Replacements in a minibinder against a bacterial HIT domain protein

The binder covers a mostly loop-built surface of a bacterial HIT domain-containing protein. One part is a proline-containing stretch near the target's N-terminus, and the other is a later loop whose backbone pairs with the first strand of the 65-residue binder. Every structure and effect on binding described here comes from computation, not experiment.

Target sequence: MTESTNTKKFDLNNPCIFCHPKKEEILGENEYAQIVADNSPVSNGHCLIIPRRHIKTLFEATKEENQAFFELIQEARTIIQKQGYKPDGYNIGSNNDLAAGQSVFHLHIHVIPRYIGDIEQPKGGIRHVIPEKASYDTKDR

Starting binder: QRIITESQINAIWFDDGDIYGASAETGKPYRKVGDVYVELTEAEVQERLAKSPLFKRTYEILQAQ

Computed backbone of the complex, before any changes:
């Protein structure tokens, strides 16, 4: 009989870097996931929510894991504020699979604090993943 | 150079234009070439260690196992 993979434990036999978190980078955690400082932050307070289990994309997450990620997104905001940052907004998302730019094939959900003025034209938000189509003209609706 | 398939790989990452993986059986690093993975030579390992922090971190974990 094959037992289910334990979703509450790191896959330590896997050499993936997200299966081996550095203790100094861990900002918070719950039973299923951790909040980890991003080593290449795009903004002050940029962090990652990373499941303990080695899964590639958001689509492999269990219901319990998804609930845990959502809880950590809420806690990440509090942690970022405790670090002394004053974000004016957030972009939250994951790069799922190669076409979306995923580089480490272990799910990591970005929490990216945003500050008024950090780019000239923030309208569109996540649409900037396709830069030529990020801006949209609301008067043509 | 050993050639294996993705089912024999347990860690995958994209780095500097290529897909890499680690063998589930041996822990050694491979580069994806078409539909298969080809084991890196020692020279290729040394080159990647020098150029890529991601590769270096993954390799250090492999060596500790």
């Amino acid at each position: 009989m094959t037992e289910s993979t334990n979703t509450k434990k790191f896959d330590l036999n896997n050499p993936c870097i997200f299966c081996h978190p550095k203790k100094e980078e861990i900002l918070g955690e719950n039973e299923y996931a951790q909040i980890v400082a991003d080593n290449s932050p795009v903004s002050n307070g940029h962090c990652l929510i990373i499941p303990r289990r080695h899964i590639k994309t958001l689509f492999e997450a269990t219901k319990e894991e998804n609930q845990a990620f959502f809880e950590l997104i809420q806690e990440a905001r509090t942690i970022i504020q405790k670090q002394g940052y004053k974000p004016d907004g957030y972009n939250i998302g994951s790069n799922n699979d190669l076409a979306a730019g995923q580089s480490v094939f272990h799910l990591h959900i970005h929490v990216i604090p945003r500050y008024i003025g950090d780019i000239e034209q923030p309208k569109g938000g996540i649409r900037h993943v396709i830069p030529e189509k990020a801006s949209y003209d609301t008067k043509d609706r | 150079q050993r050639i294996i398939t993705e089912s024999q790989i347990n860690a995958i990452w994209f780095d500097d234009g290529d897909i890499y993986g680690a063998s589930a059986e041996t822990g050694k690093p491979y580069r994806k070439v078409g539909d298969v993975y080809v084991e890196l030579t020692e020279a290729e390992v040394q080159e990647r260690l020098a150029k890529s922090p991601l590769f270096k971190r993954t390799y250090e974990i492999l060596q500790a196992q």

Each mutant is made from, and compared with, the current lead, initially the starting binder. Replacements always refer to the binder.

Problem. Is the I61F/L62Y mutant predicted to hold onto the target as well as before?

Solution. No, it is predicted to hold less well and is dropped. In the binder's second helix, I61 rests against target P15, I17 and H20, and L62 against P15. The mutant has no reliable pose. Two aromatic rings may be too bulky here, but neither can be singled out.

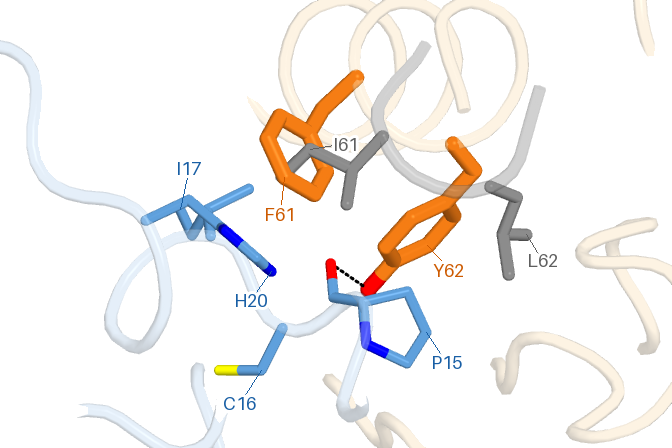
I61F/L62Y near target P15, C16, I17 and H20, with old side chains gray, new ones orange and target residues blue. Each close-up shows one of several predicted models, with close polar atoms joined by dashes; the discussion ignores those that don't recur across predictions.

Problem. Does A11V improve predicted binding?

Solution. Yes, greatly, and it becomes the current lead. On the first strand, alanine touches target P15 and C16. Valine keeps those contacts and also reaches target H54, so its extra methyl groups probably fill spare room.

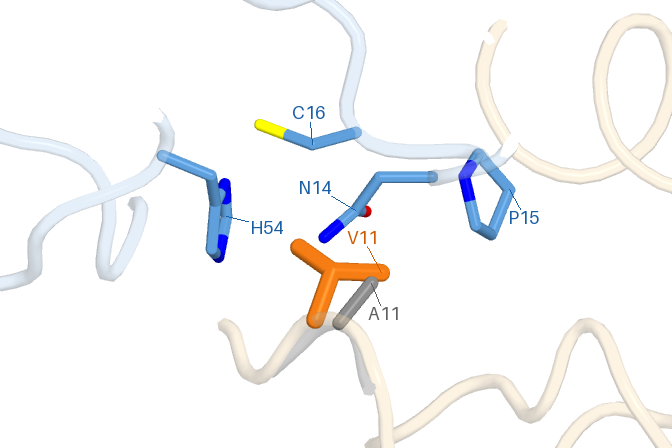
A11V beside target N14, P15, C16 and H54.

Problem. Would switching to R57K/I61L improve our predicted hit?

Solution. No, the predicted change is lateral, so the lead stays. Helix residue R57 lies against target I17 and K22 and hydrogen-bonds to the H20 backbone, whereas lysine only grazes target I17 and N39. Leucine keeps the partners of I61, as suits a similar hydrophobic side chain. Binder Q65 loses its hydrogen bond to the target L12 backbone.

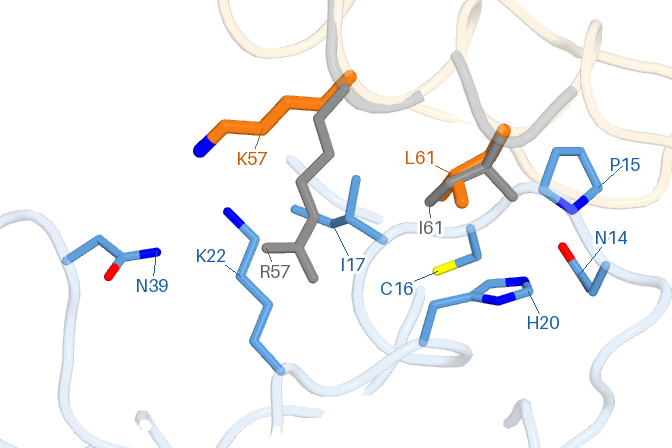
R57K/I61L with target P15, I17, H20, K22 and N39.

Problem. Should L54E/I61L bind more or less avidly than the current lead in the model?

Solution. Much less avidly, by prediction, with no dependable pose, and it is discarded. Helix residue L54 had covered target I17 and V104. Since I61L was tolerated in the previous mutant, suspicion falls on placing a charged glutamate against these hydrophobic residues.

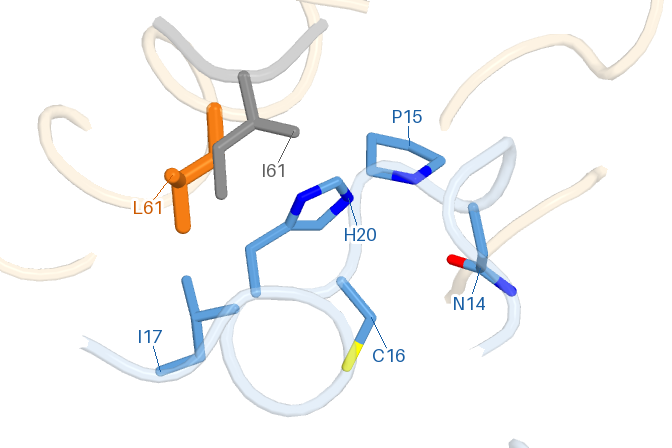
I61L, laid onto the earlier design's pose, near target P15, I17 and H20.

Problem. Does computed binding rise after I12G/Q65M?

Solution. Yes, it is predicted to rise, and both replacements enter the lead. Glycine gives up side-chain contact with target F105 but keeps the backbone hydrogen bond to it, and binder F14 now meets that ring. At the binder's tail, glutamine's hydrogen bonds to the target L12 and N13 backbone give way to methionine lying along N13, N14 and P15. Either rearrangement could supply the gain.

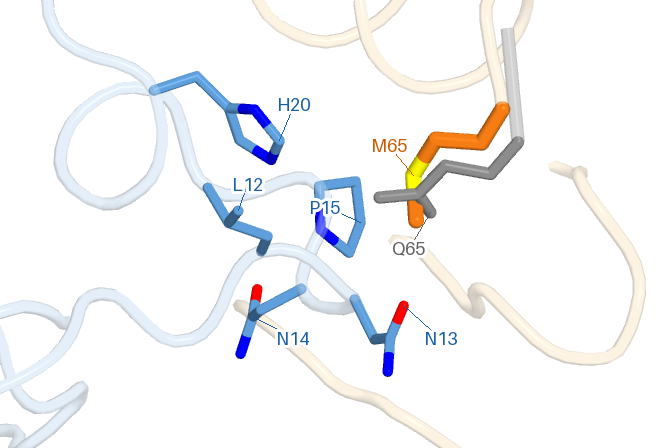
Q65M beside target L12, N13, N14 and P15.

Problem. Is R57K worth making on its own?

Solution. Not for binding, as little change is expected, and arginine stays. Lysine loses contact with target I17's neighbourhood almost entirely, just brushing I17 and N39, and forfeits a salt bridge to target E25. It also leaves the like-charged target K22, which may compensate.

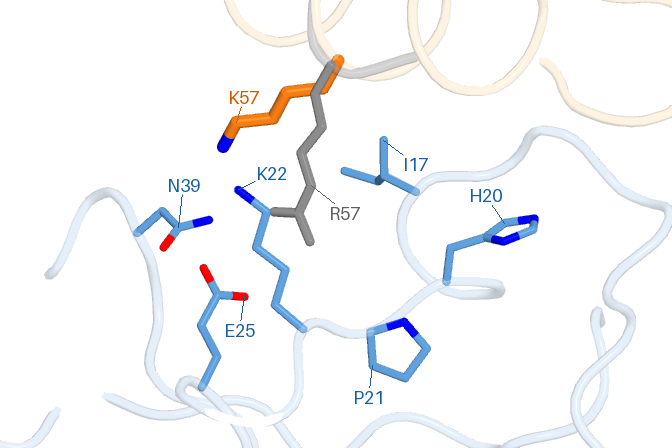
R57K with target I17, H20, K22, E25 and N39.

Problem. Is A22L/I61V expected to keep the current lead's hold?

Solution. No, its predicted hold is far weaker, and it is set aside. On the second strand, leucine presses on target P15, which alanine only skimmed. V61 retains isoleucine's partners, but binder L54 loses target I17 and binder R57 loses target K22. Added bulk at 22 or reduced bulk at 61 may unsettle the helix.

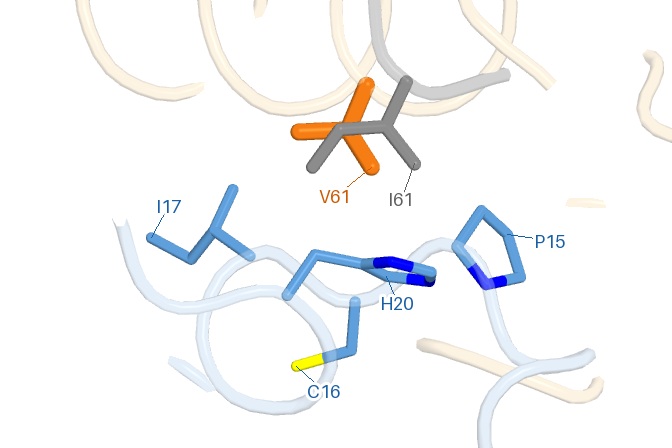
I61V near target P15, C16, I17 and H20.

Problem. Does L62K improve modelled binding?

Solution. No, it makes predicted binding much worse and is not kept. Leucine sits against target P15, which lysine scarcely reaches. Binder T58 gains contact with that proline, but binder N10 loses it and M65 loses target N14. The nonpolar proline ring probably favors a hydrophobic neighbor over a charged one.

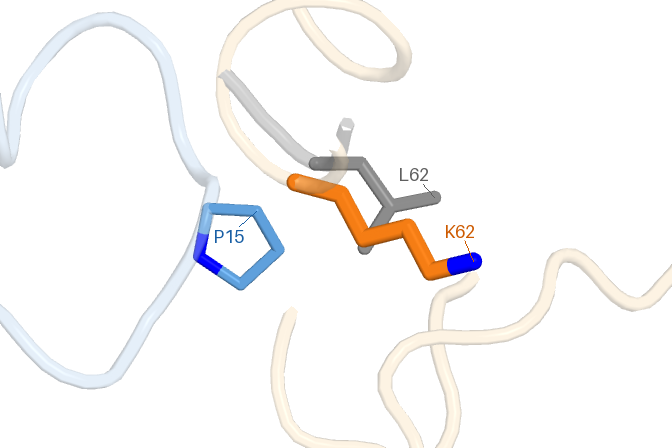
L62K beside target P15.

Problem. Would adopting V11A/L54I improve our predicted hit?

Solution. Yes, an improvement is predicted, and this becomes the current lead. Alanine gives up target H54 while keeping P15 and C16, and isoleucine keeps target V104 but not I17. Binder A22 gains contact with target P15 as binder N10 loses it. These contacts do not explain the gain. Because valine helped earlier, the best size at 11 may depend on the surrounding residues.

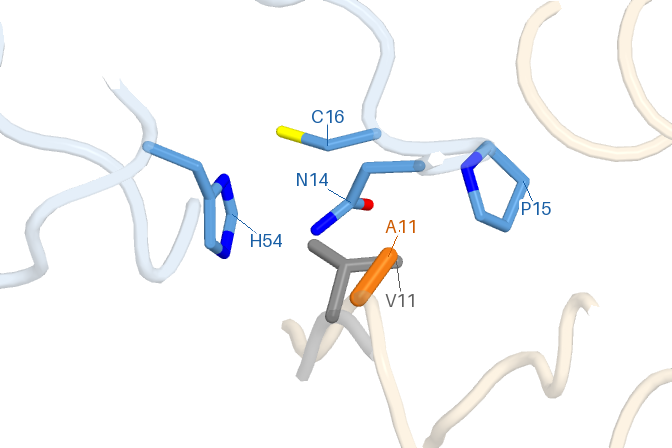
V11A with target N14, P15, C16 and H54.

Problem. Is G12Q/F14E predicted to bind more or less avidly than the current lead?

Solution. Far less avidly in the model, so the lead stands. Both first-strand positions keep their backbone hydrogen bonds, to target F105 and S103 respectively. Glutamine adds contact with F105, but where phenylalanine touched target L98 and F105, glutamate touches only L98. Binder R57 also loses its bond to target H20. A charge on this hydrophobic patch is a plausible cost, though not an isolated one.

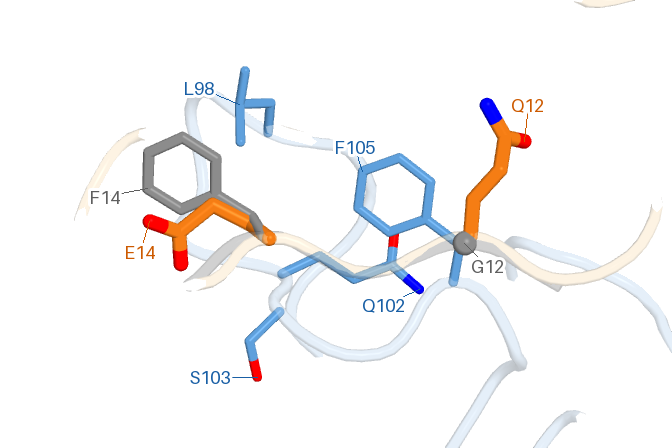
G12Q/F14E beside target L98, Q102, S103 and F105.

Problem. Does computed binding rise after F14D/I61M?

Solution. No, it is predicted to fall steeply, and the mutant is dropped. Aspartate retains phenylalanine's partners but offers a carboxylate to the nonpolar target L98 and F105. Methionine keeps target P15 and H20 while losing I17. Either poor chemical matching or the lost contact could be responsible.

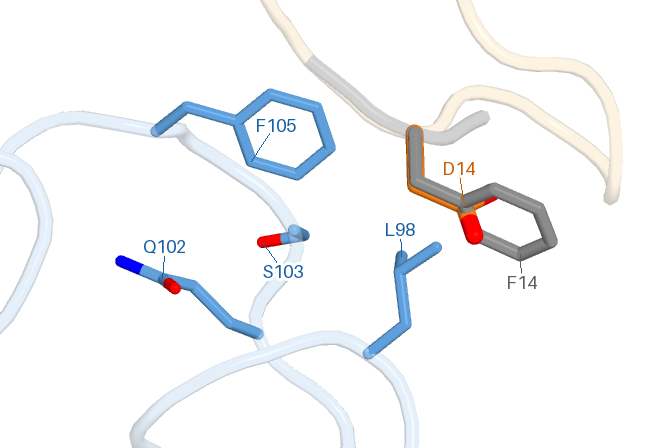
F14D with target L98, Q102, S103 and F105.

Problem. Is G12M/M65W worth making?

Solution. Probably not, since binding is predicted to fall, and the lead is unchanged. M12 reaches target F105, and W65 adds target N14 to the tail's contacts with N13 and P15. However, I19 on the binder's second strand loses F105. The new side chain at 12 may displace a useful contact, though tryptophan could also contribute.

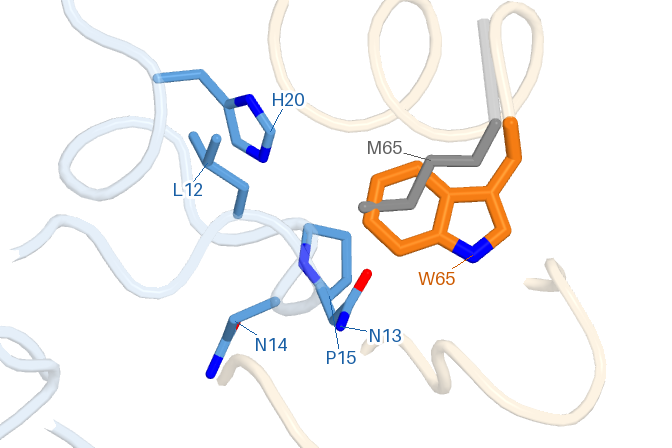
M65W near target L12, N13, N14 and P15.

Problem. Does R57A hold on as well as the current lead in the model?

Solution. No, it is predicted to hold far less well, so arginine remains. The contacts with target I17 and K22 and the hydrogen bond to H20 vanish, and the binder shifts, leaving alanine faintly touching target L98. Since lysine was tolerated, length or positive charge seems to matter more than arginine's particular contacts.

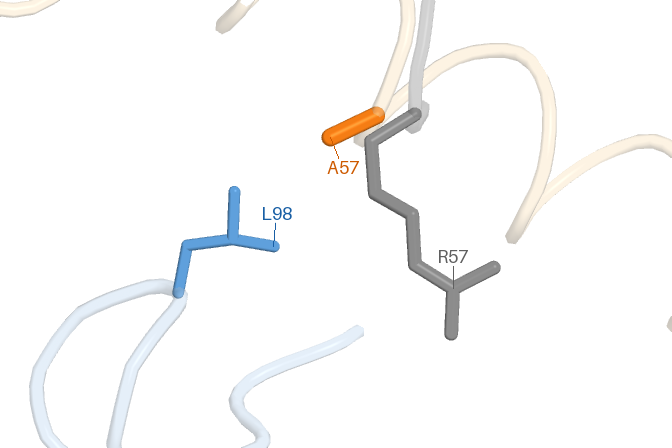
R57A near target L98, with the old binder laid onto the new pose.

Problem. Does F14A/L62Y improve predicted binding?

Solution. No, predicted binding is much worse, and neither replacement is kept. Alanine preserves the backbone bond to target S103 and contact with F105 but cannot reach L98. Tyrosine hardly meets target P15, unlike leucine. Both thin the hydrophobic contact, so they may share the cost.

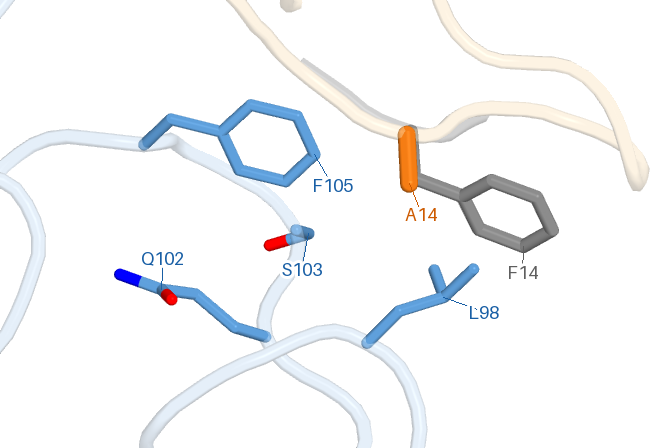
F14A beside target L98, Q102, S103 and F105.

Problem. Would moving to G12V/A22W improve our predicted hit?

Solution. No, a large setback is predicted, and the lead stays. Valine contacts target F105, while binder F14 and I19 both lose it. Tryptophan, despite its size, touches target P15 less than alanine did. Crowding at either strand position could explain this.

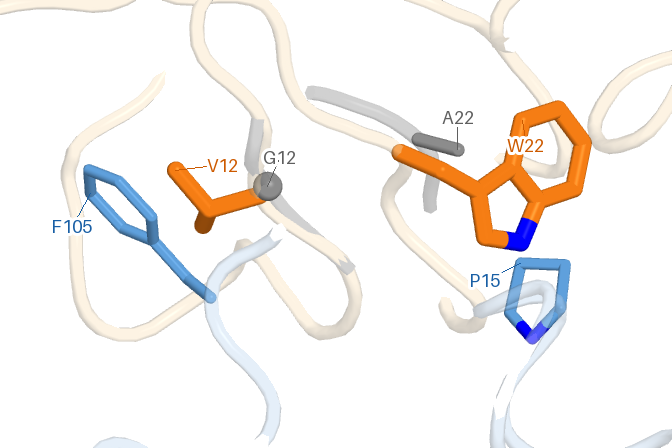
G12V/A22W with target P15 and F105.

Problem. Is I19V/I61K expected to bind more or less avidly than the current lead?

Solution. Much less avidly, by prediction, and it is discarded. I19 had covered target L98 and F105, and I61 target P15, I17 and H20. With no trustworthy pose for the mutant, we can only infer that shortening the first or charging the second disrupts the hydrophobic fit.

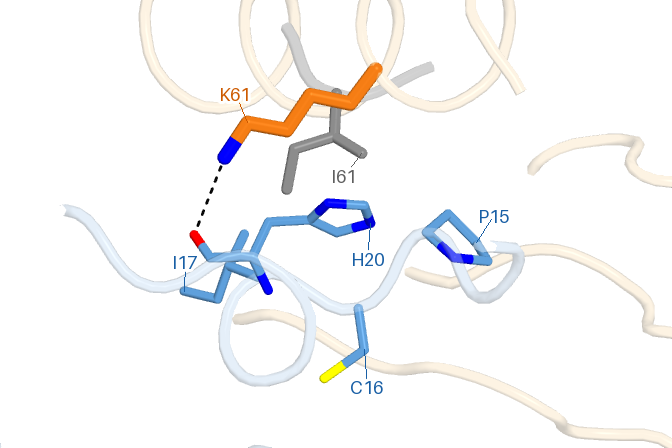
I61K near target P15, C16, I17 and H20.

Problem. Does computed binding rise after R31K?

Solution. No, it is predicted to stay about flat, and R31 is retained. Neither side chain at this third-strand position makes steady contact with the target, so a charge-preserving swap plausibly matters little.

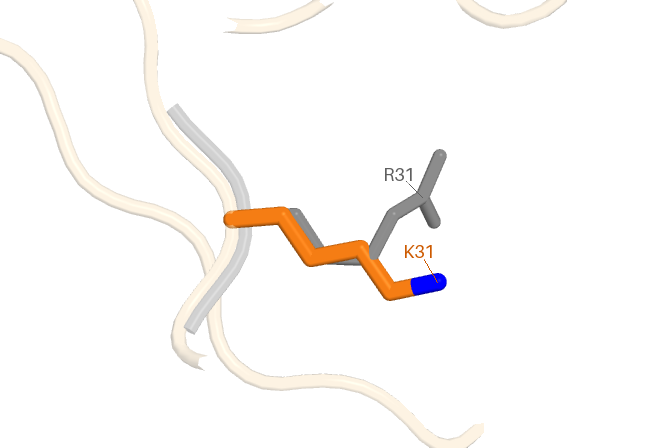
R31K, with no target residue close enough to be drawn.

The best design overall is the lead produced by V11A/L54I. It differs from the start by I12G/L54I/Q65M and is predicted to bind far better, with a confidently modelled interface.

Final binder: QRIITESQINAGWFDDGDIYGASAETGKPYRKVGDVYVELTEAEVQERLAKSPIFKRTYEILQAM

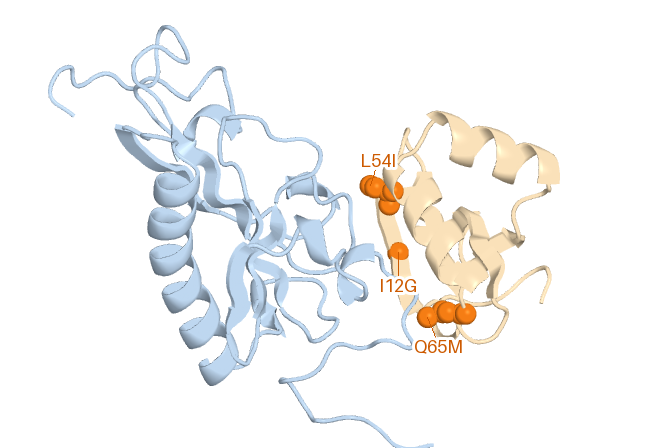
The whole final complex, with the target pale blue, the binder pale orange and side chains that differ from the start as orange spheres.

The predictions favor a binder whose first strand makes backbone hydrogen bonds from N10 to target N14 and H54, from G12 to target F105, and from F14 to target S103. Beside that strand, they favor large hydrophobic residues, F14 and I19, over target L98 and F105, with glycine at 12 apparently leaving them room. Around target P15 they favor alanine or valine at 11 depending on context, alanine at 22, isoleucine or leucine at 61, leucine at 62 and methionine at 65. Position 54 suits an aliphatic side chain against target V104, and 57 a long, positive one.

They argue against charge at 14, 54, 61 or 62, aromatic rings at 61 or 62, added bulk at 12 or 22, and alanine at 57. Of these warnings, only L62K and R57A rest on single replacements, and the others are inferred from pairs.